Biochemist: The target is a HicB family antitoxin from a type II toxin-antitoxin system of Lactobacillaceae, possibly just one domain.

Target sequence: MSESKFTSYPAVFSQVGHPITVVFPDIPELTVSGENYAEAIVNATTSLKRYLEKNRNSNPSSKPSALKNVRDSFPKNLVQLVAVELNN

Starting nanobody: QVQLVESVGGLVQPGDSLRLSCAASGPNFSEYEFAWFRQVPGKEREFVSHIRRDGSTDYADSVEGRFTISRDSAKRTVYLQMNTLAPEDTAAYYCAAILRVKYDGERVAYVVSWGQGTLVTVSS

Backbone model:
Amino acid sequence: MSESKFTSYPAVFSQVGHPITVVFPDIPELTVSGENYAEAIVNATTSLKRYLEKNRNSNPSSKPSALKNVRDSFPKNLVQLVAVELNN
Amino acid sequence: QVQLVESVGGLVQPGDSLRLSCAASGPNFSEYEFAWFRQVPGKEREFVSHIRRDGSTDYADSVEGRFTISRDSAKRTVYLQMNTLAPEDTAAYYCAAILRVKYDGERVAYVVSWGQGTLVTVSS
């Protein structure tokens, strides 16, 4: 089984509200927020990393969707890849 | 804010080599780590290679031994040397700029900028 040093999931950033909310369509239980874009992306990266590490040896979560498909489904939101470094 | 522009890719034959470059504009080149990712249409964007600030490197298993990432601080450029190309390497290639920061008690590497991507096609 090959290990990727980085893996990525598309994330959808909210347009409204004072904290920016970040959701992962492929991991619906994972939602984070930040007071600005920089904080939101760091929180999203950290939370995704912890989620994937916790589930490393169980059945994997959904495979990441293609970025274009998520952008097509959320045309009014900022949609960007969140890439996380995984060791082992 | 760092901006990344990849070189023009190309159409090559199996077994050929190709070198991609990624020009990084903006301040603080030496503070970033860099990575290459690739994506086949309709699929997830997958990791290819990573270079840290100290020059240490990592590779996806599928490219290790064939691809080499490097960086040149004087030219503010990141390179991906791709040797022994196969049809399976056909993809859009993206460079990424990475900051590693301490946040909430943990050091986290996060992508702060993505390039626009460049197509590499290896004929079958």
């Amino acid at each position: 089984m090959s290990e990727s040093k980085f893996t990525s999931y598309p994330a959808v950033f909210s347009q409204v509200g004072h904290p920016i909310t970040v959701v992962f369509p492929d991991i619906p239980e994972l939602t984070v927020s930040g007071e600005n874009y920089a904080e939101a992306i760091v929180n999203a990266t950290t939370s995704l990393k912890r989620y994937l590490e916790k589930n490393r040896n169980s059945n994997p979560s959904s495979k990441p969707s293609a970025l274009k498909n998520v952008r097509d489904s959320f045309p009014k939101n900022l949609v960007q890849l969140v890439a996380v470094e995984l060791n082992n | 804010q760092v901006q990344l522009v990849e070189s023009v890719g190309g159409l090559v034959q199996p077994g050929d080599s190709l070198r991609l470059s990624c020009a990084a504009s903006g301040p603080n080149f030496s503070e970033y780590e860099f990575a290459w990712f690739r994506q086949v249409p309709g699929k997830e964007r997958e990791f290819v290679s990573h270079i840290r600030r100290d020059g240490s490197t990592d590779y996806a298993d599928s490219v290790e031994g064939r691809f080499t990432i490097s960086r040149d601080s004087a030219k503010r450029t990141v390179y991906l040397q791709m040797n022994t190309l196969a049809p399976e390497d056909t993809a859009a290639y993206y460079c990424a700029a990475i900051l590693r920061v301490k946040y909430d008690g943990e050091r986290v590497a996060y992508v702060v900028s993505w390039g626009q991507g460049t197509l590499v096609t290896v004929s079958s």

Where is the site?

Structural biologist: It spans the target helix from Ile41 to Glu53, strands carrying Phe6, Leu81 and Glu85, and a loop around Pro64. All structures and outcomes here are computed predictions, untested by experiment. Numbering runs sequentially along each chain, without an antibody scheme.

Biochemist: Judge Y110D, in the binder's CDR3: does predicted binding drop?

Structural biologist: Yes, sharply. Tyr110 rests against target Ile41, Val42 and Thr45, whereas the variant has no reliable pose. Aspartate's charge probably suits that largely nonpolar patch poorly.

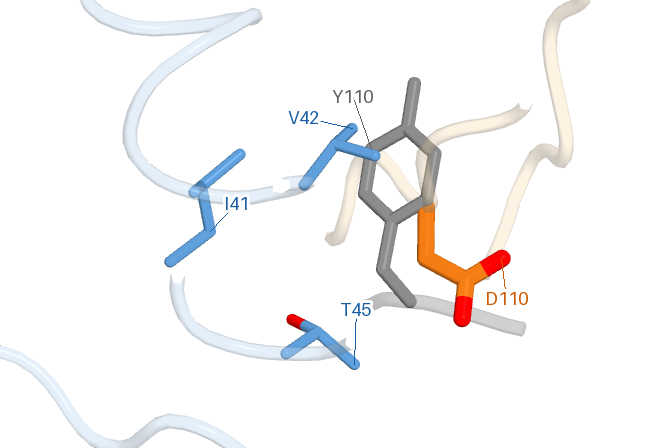
Y110D overlaid on the earlier pose, with the old side chain gray, the new one orange, and target Ile41, Val42 and Thr45 blue. Throughout, dashed lines are the polar contacts of just the one model drawn; only those that persist from model to model count as bonds in the text.

Biochemist: Can Y110H out-bind the incumbent, our best design so far?

Structural biologist: No, it is predicted to tie, so tyrosine stays. Histidine keeps target Val42 and Thr45 but loses Ile41, while binder Ala109 picks up target Phe6. A smaller aromatic ring apparently suffices.

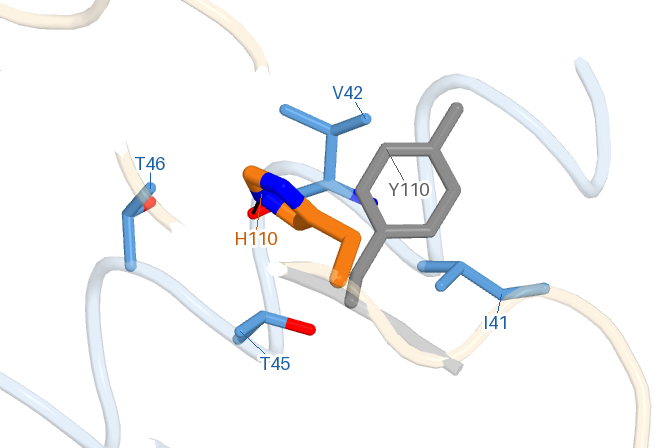
Y110H with target Ile41, Val42, Thr45 and Thr46.

Biochemist: Is R100F, in CDR3, expected to enhance or reduce affinity?

Structural biologist: Expected to reduce it greatly. Arg100 forms a salt bridge with target Glu85. Phenylalanine cannot pair with that charge, which may explain why the variant finds no dependable placement.

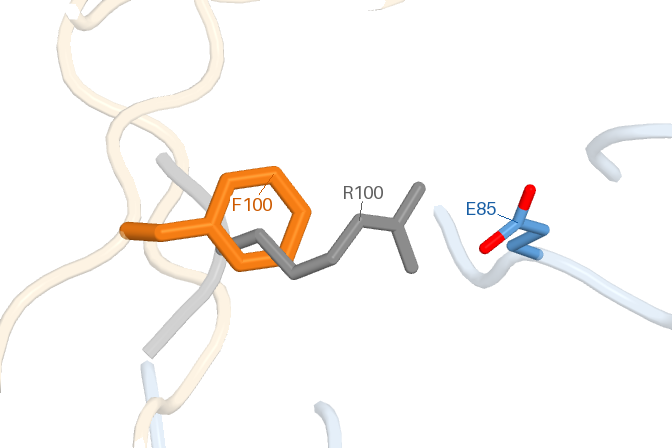
R100F overlaid on the earlier pose, beside target Glu85.

Biochemist: Would Y110R make a stronger or weaker candidate for binding?

Structural biologist: Far weaker, by prediction, with the binding position left uncertain. Both charges now fare badly against target Ile41, Val42 and Thr45, suggesting that this patch prefers a neutral ring.

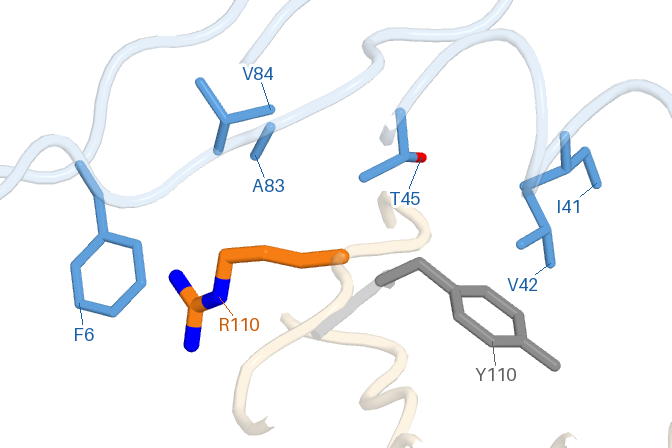
Y110R with target Phe6, Ile41, Val42, Thr45, Ala83 and Val84.

Biochemist: If V108S goes into CDR3, is the complex more or less stable?

Structural biologist: Less stable, as modelled. Valine lies against target Thr45 and Thr46, while serine only grazes Lys49. Binder Ala109 gains target Phe6 and binder Asp61 loses target Ser2, but reduced packing on the helix is the likely cost.

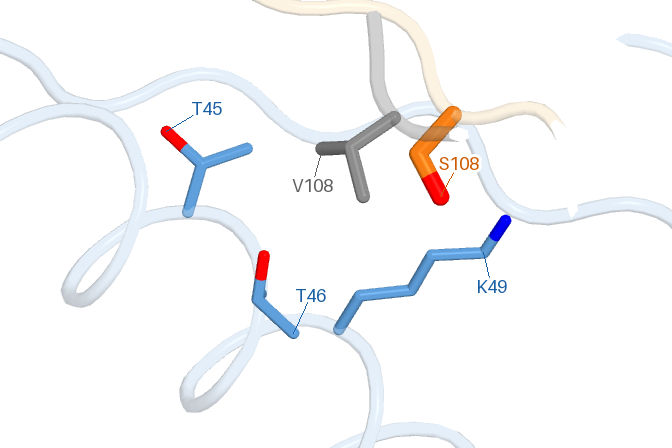
V108S with target Thr45, Thr46 and Lys49.

Biochemist: Judge R100D: does predicted binding drop?

Structural biologist: Yes, steeply, and no trustworthy pose emerges. Aspartate removes the salt bridge to target Glu85 and presumably adds repulsion between two acids.

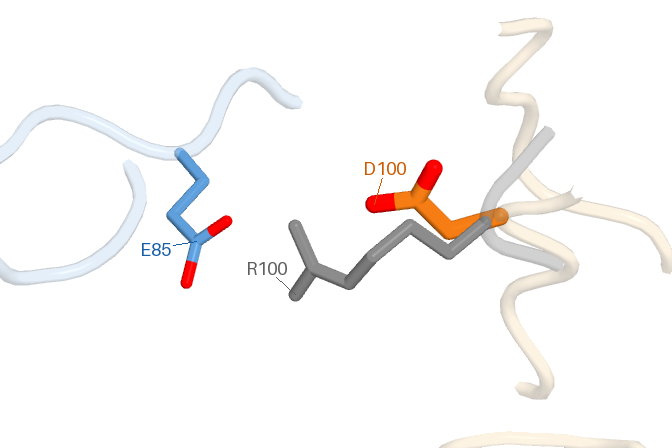
R100D overlaid on the earlier pose, near target Glu85.

Biochemist: Can N28T, in CDR1, out-bind the incumbent?

Structural biologist: No, the prediction is a tie, and Asn28 stays. Neither small polar residue makes lasting contact with the target, so there is probably little to gain or lose.

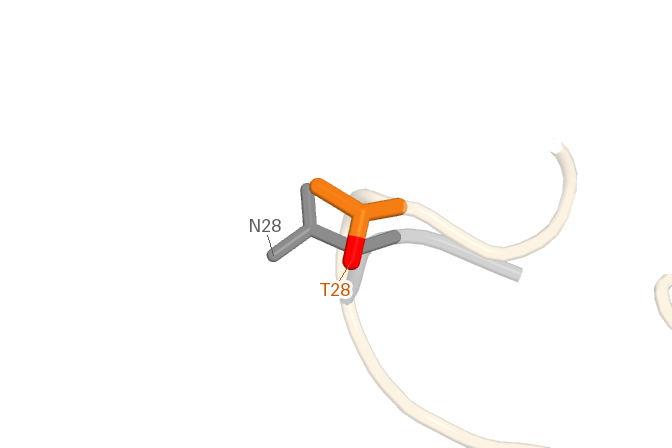
N28T, with no target residue near enough to draw.

Biochemist: Is R100H expected to enhance or reduce affinity?

Structural biologist: Expected to reduce it, though less than phenylalanine or aspartate. Histidine only brushes target Glu85; being shorter and mostly neutral, it seems a poor substitute for arginine. Meanwhile binder Val101 gains target Val42, and binder Asp61 loses target Ser2.

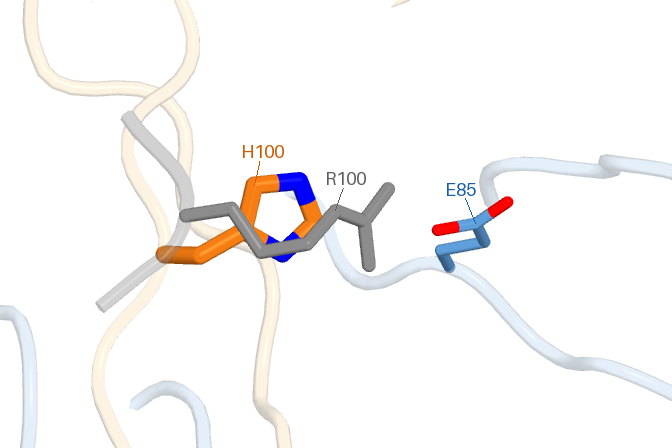
R100H with target Glu85.

Biochemist: Would V108I make a stronger or weaker candidate?

Structural biologist: Stronger, the prediction says, and it becomes the incumbent. Isoleucine keeps target Thr45 and exchanges Thr46 for Lys49, plausibly because its extra carbon reaches the lysine's nonpolar stem. Binder Ala109 also gains target Phe6, and binder Asp58 shifts from target Lys5 to Ser4.

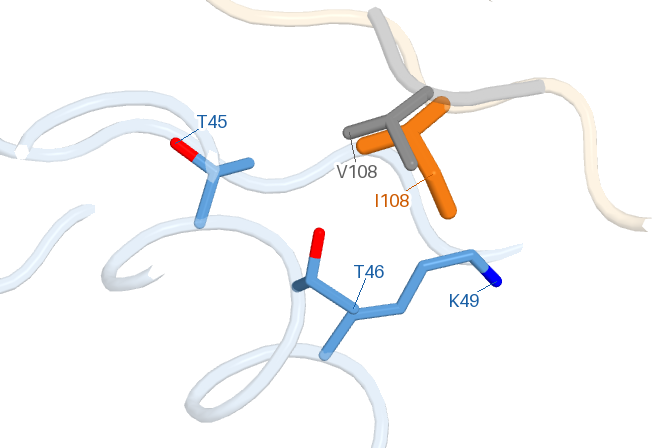
V108I with target Thr45, Thr46 and Lys49.

Biochemist: If D58N goes into that design's CDR2, is the complex more or less stable?

Structural biologist: More stable, as computed, so it joins V108I. Asp58 hydrogen-bonds to the backbone of target Ser4 but sits close to the target's acidic Glu3. Asparagine gives up packing against both while keeping the hydrogen bond, and probably relieves the repulsion.

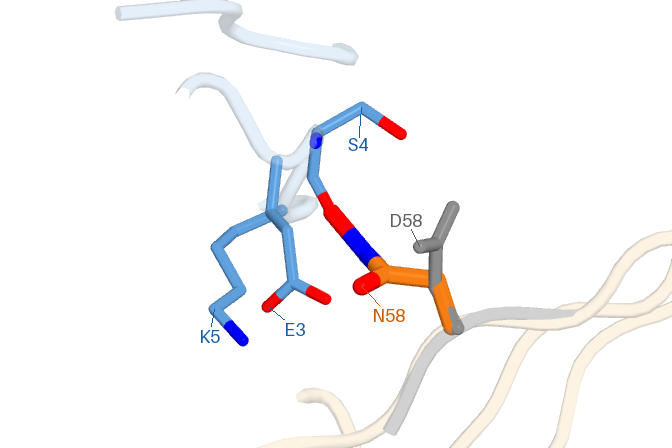
D58N with target Glu3, Ser4 and Lys5.

Biochemist: Judge Y103Q, in CDR3: does predicted binding drop?

Structural biologist: No, it holds steady, and the incumbent stands. Like tyrosine, glutamine hydrogen-bonds to target Asn43 and touches Thr46. It loses target Val42, which binder Val101 takes up, so the ring appears dispensable.

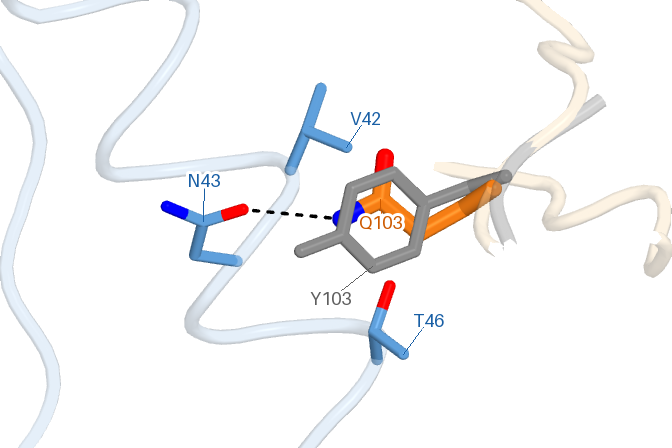
Y103Q with target Val42, Asn43 and Thr46.

Biochemist: Can R100L out-bind the incumbent?

Structural biologist: No, it is predicted to fall far short, with no convincing pose. Leucine mimics arginine's hydrocarbon stem, but the charged tip that meets target Glu85 seems to be what matters.

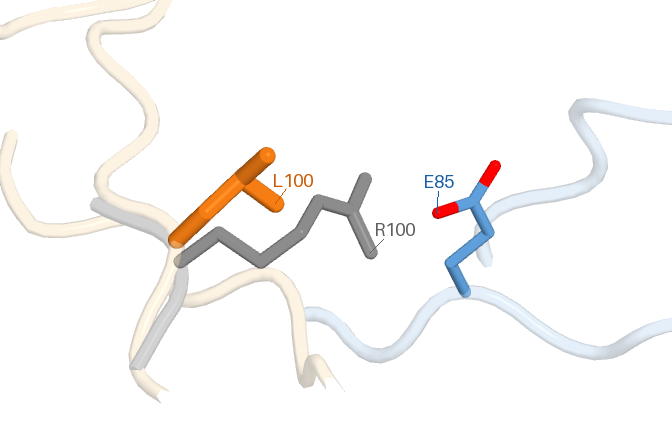
R100L with target Glu85.

Biochemist: Is R100I expected to enhance or reduce affinity?

Structural biologist: Expected to reduce it severely. Placement is again unreliable, and isoleucine likewise offers target Glu85 no charge partner, the probable cause.

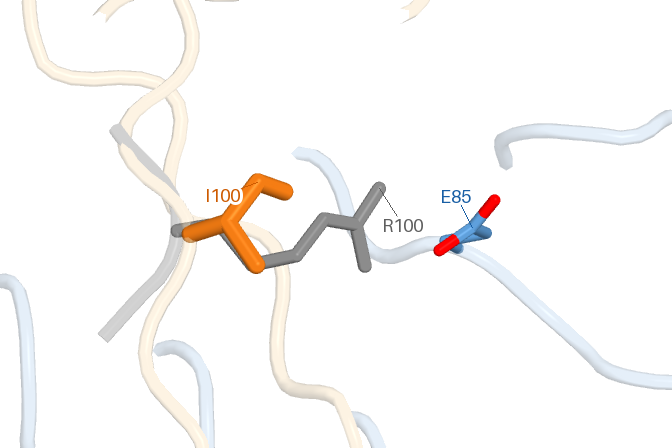
R100I with target Glu85.

Biochemist: Would Y103V make a stronger or weaker candidate?

Structural biologist: Stronger, as modelled, and it is carried forward with V108I/D58N. Tyrosine's packing and its hydrogen bond to target Asn43 disappear, and valine merely skims Val42, Thr46 and Arg50. Binder Glu44 also leaves target Pro64. These contacts do not explain the gain.

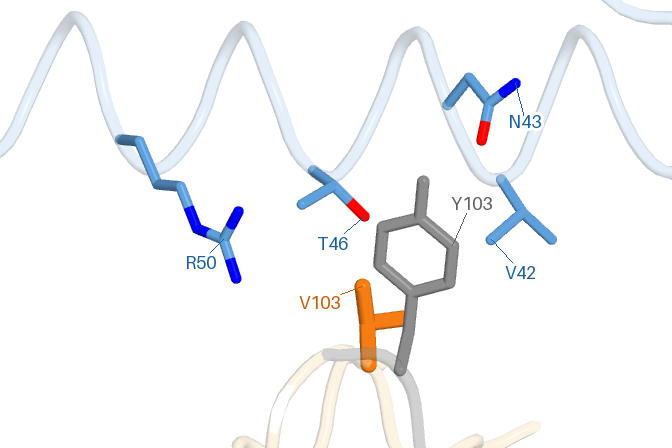
Y103V with target Val42, Asn43, Thr46 and Arg50.

Biochemist: If I98S goes into CDR3, is the complex more or less stable?

Structural biologist: Less stable, by prediction. Ile98 leans on target Phe6, whereas serine holds no lasting contact, probably leaving that ring less covered. Binder Ile108 also loses target Thr45, though binder Glu44 regains target Pro64.

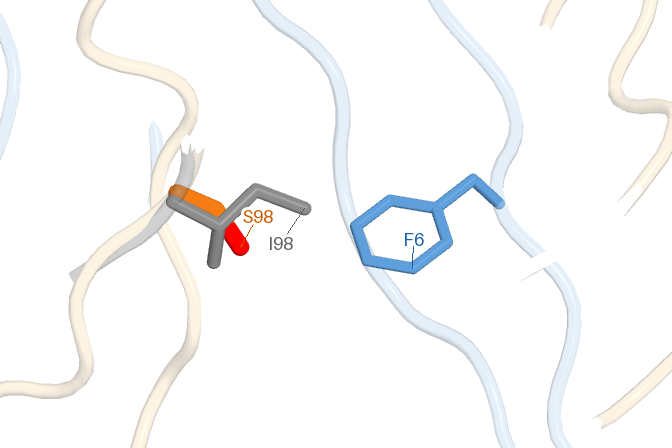
I98S with target Phe6.

Biochemist: Judge N58W: does predicted binding drop?

Structural biologist: Yes, it drops. Tryptophan lies against target Glu3 and Ser4 but forfeits the backbone hydrogen bond. Binder Phe37 and Ile108 lose target Ala83 and Thr45, respectively, while binder Glu44 regains target Pro64, hinting that the bulk shifts the fit.

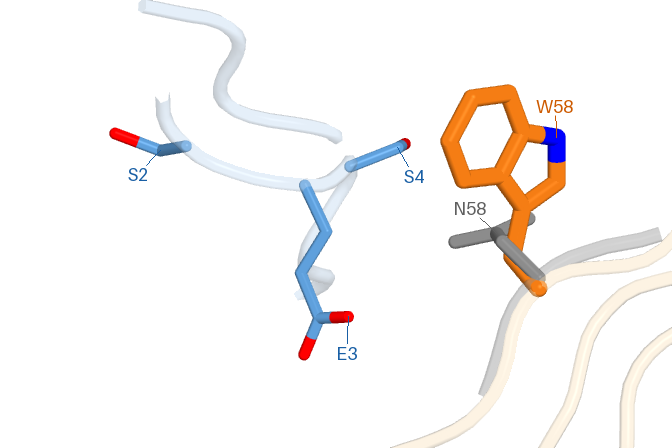
N58W with target Ser2, Glu3 and Ser4.

Biochemist: Can A109T, in CDR3, out-bind the incumbent?

Structural biologist: No, it falls short in the prediction. Threonine keeps alanine's contact with target Phe6 and adds a hydrogen bond to Glu85. Binder Glu44, Glu106 and Trp114 gain contacts too. However, framework Phe37 and Phe47 lose target Ala83 and Lys5, and binder Arg45 loses its backbone hydrogen bond to target Ser8. The larger side chain may unseat the framework.

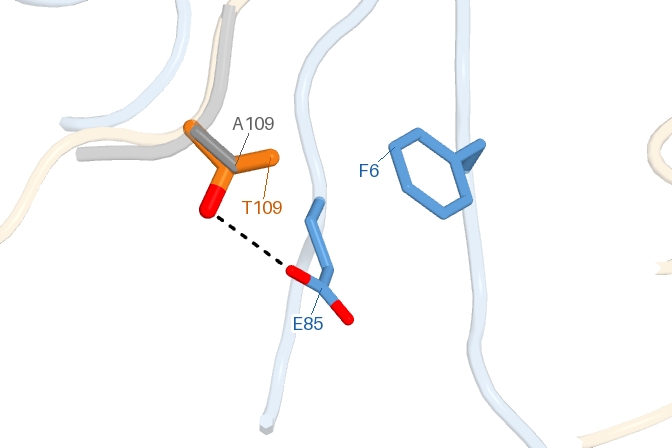
A109T with target Phe6 and Glu85.

Biochemist: Which design is best overall?

Structural biologist: D58N/Y103V/V108I, predicted to bind far better than the start, with a confidently modelled interface.

Final sequence: QVQLVESVGGLVQPGDSLRLSCAASGPNFSEYEFAWFRQVPGKEREFVSHIRRDGSTNYADSVEGRFTISRDSAKRTVYLQMNTLAPEDTAAYYCAAILRVKVDGERIAYVVSWGQGTLVTVSS

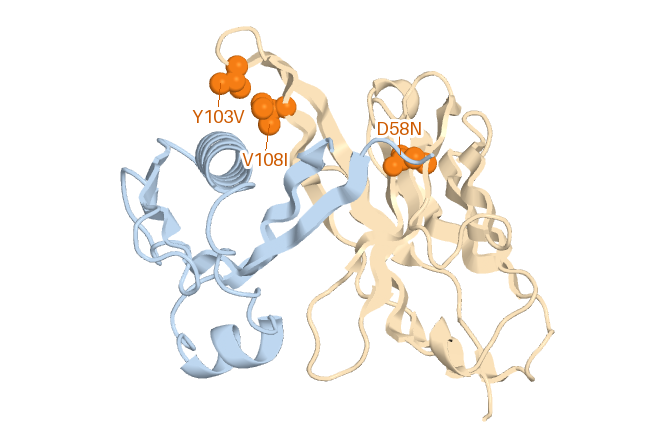
The final complex, with the target pale blue, the binder pale orange and the D58N/Y103V/V108I side chains as orange spheres.

Biochemist: What does this target want from a binder?

Structural biologist: The predictions favor arginine at binder position 100, facing target Glu85; every replacement tried does worse. Along the target helix, they favor a neutral ring at binder position 110, tyrosine or histidine, and isoleucine at 108. Valine is preferred at 103, for unclear reasons. Around target Phe6, they favor the binder's nonpolar Ile98 and small Ala109, and beside target Glu3 and Ser4, its neutral, hydrogen-bonding Asn58.

The binder's Phe37, Arg45, Phe47, His50 and Trp114 also cover the target strands. Its Arg52 pairs with target Glu85, and its Asp104 and Glu106 with target Arg50, though no design tests these positions.

The predictions argue against charge at binder position 110, serine at 98 or 108, an acid or bulky tryptophan at 58, and threonine at 109, where new contacts come at the expense of existing ones.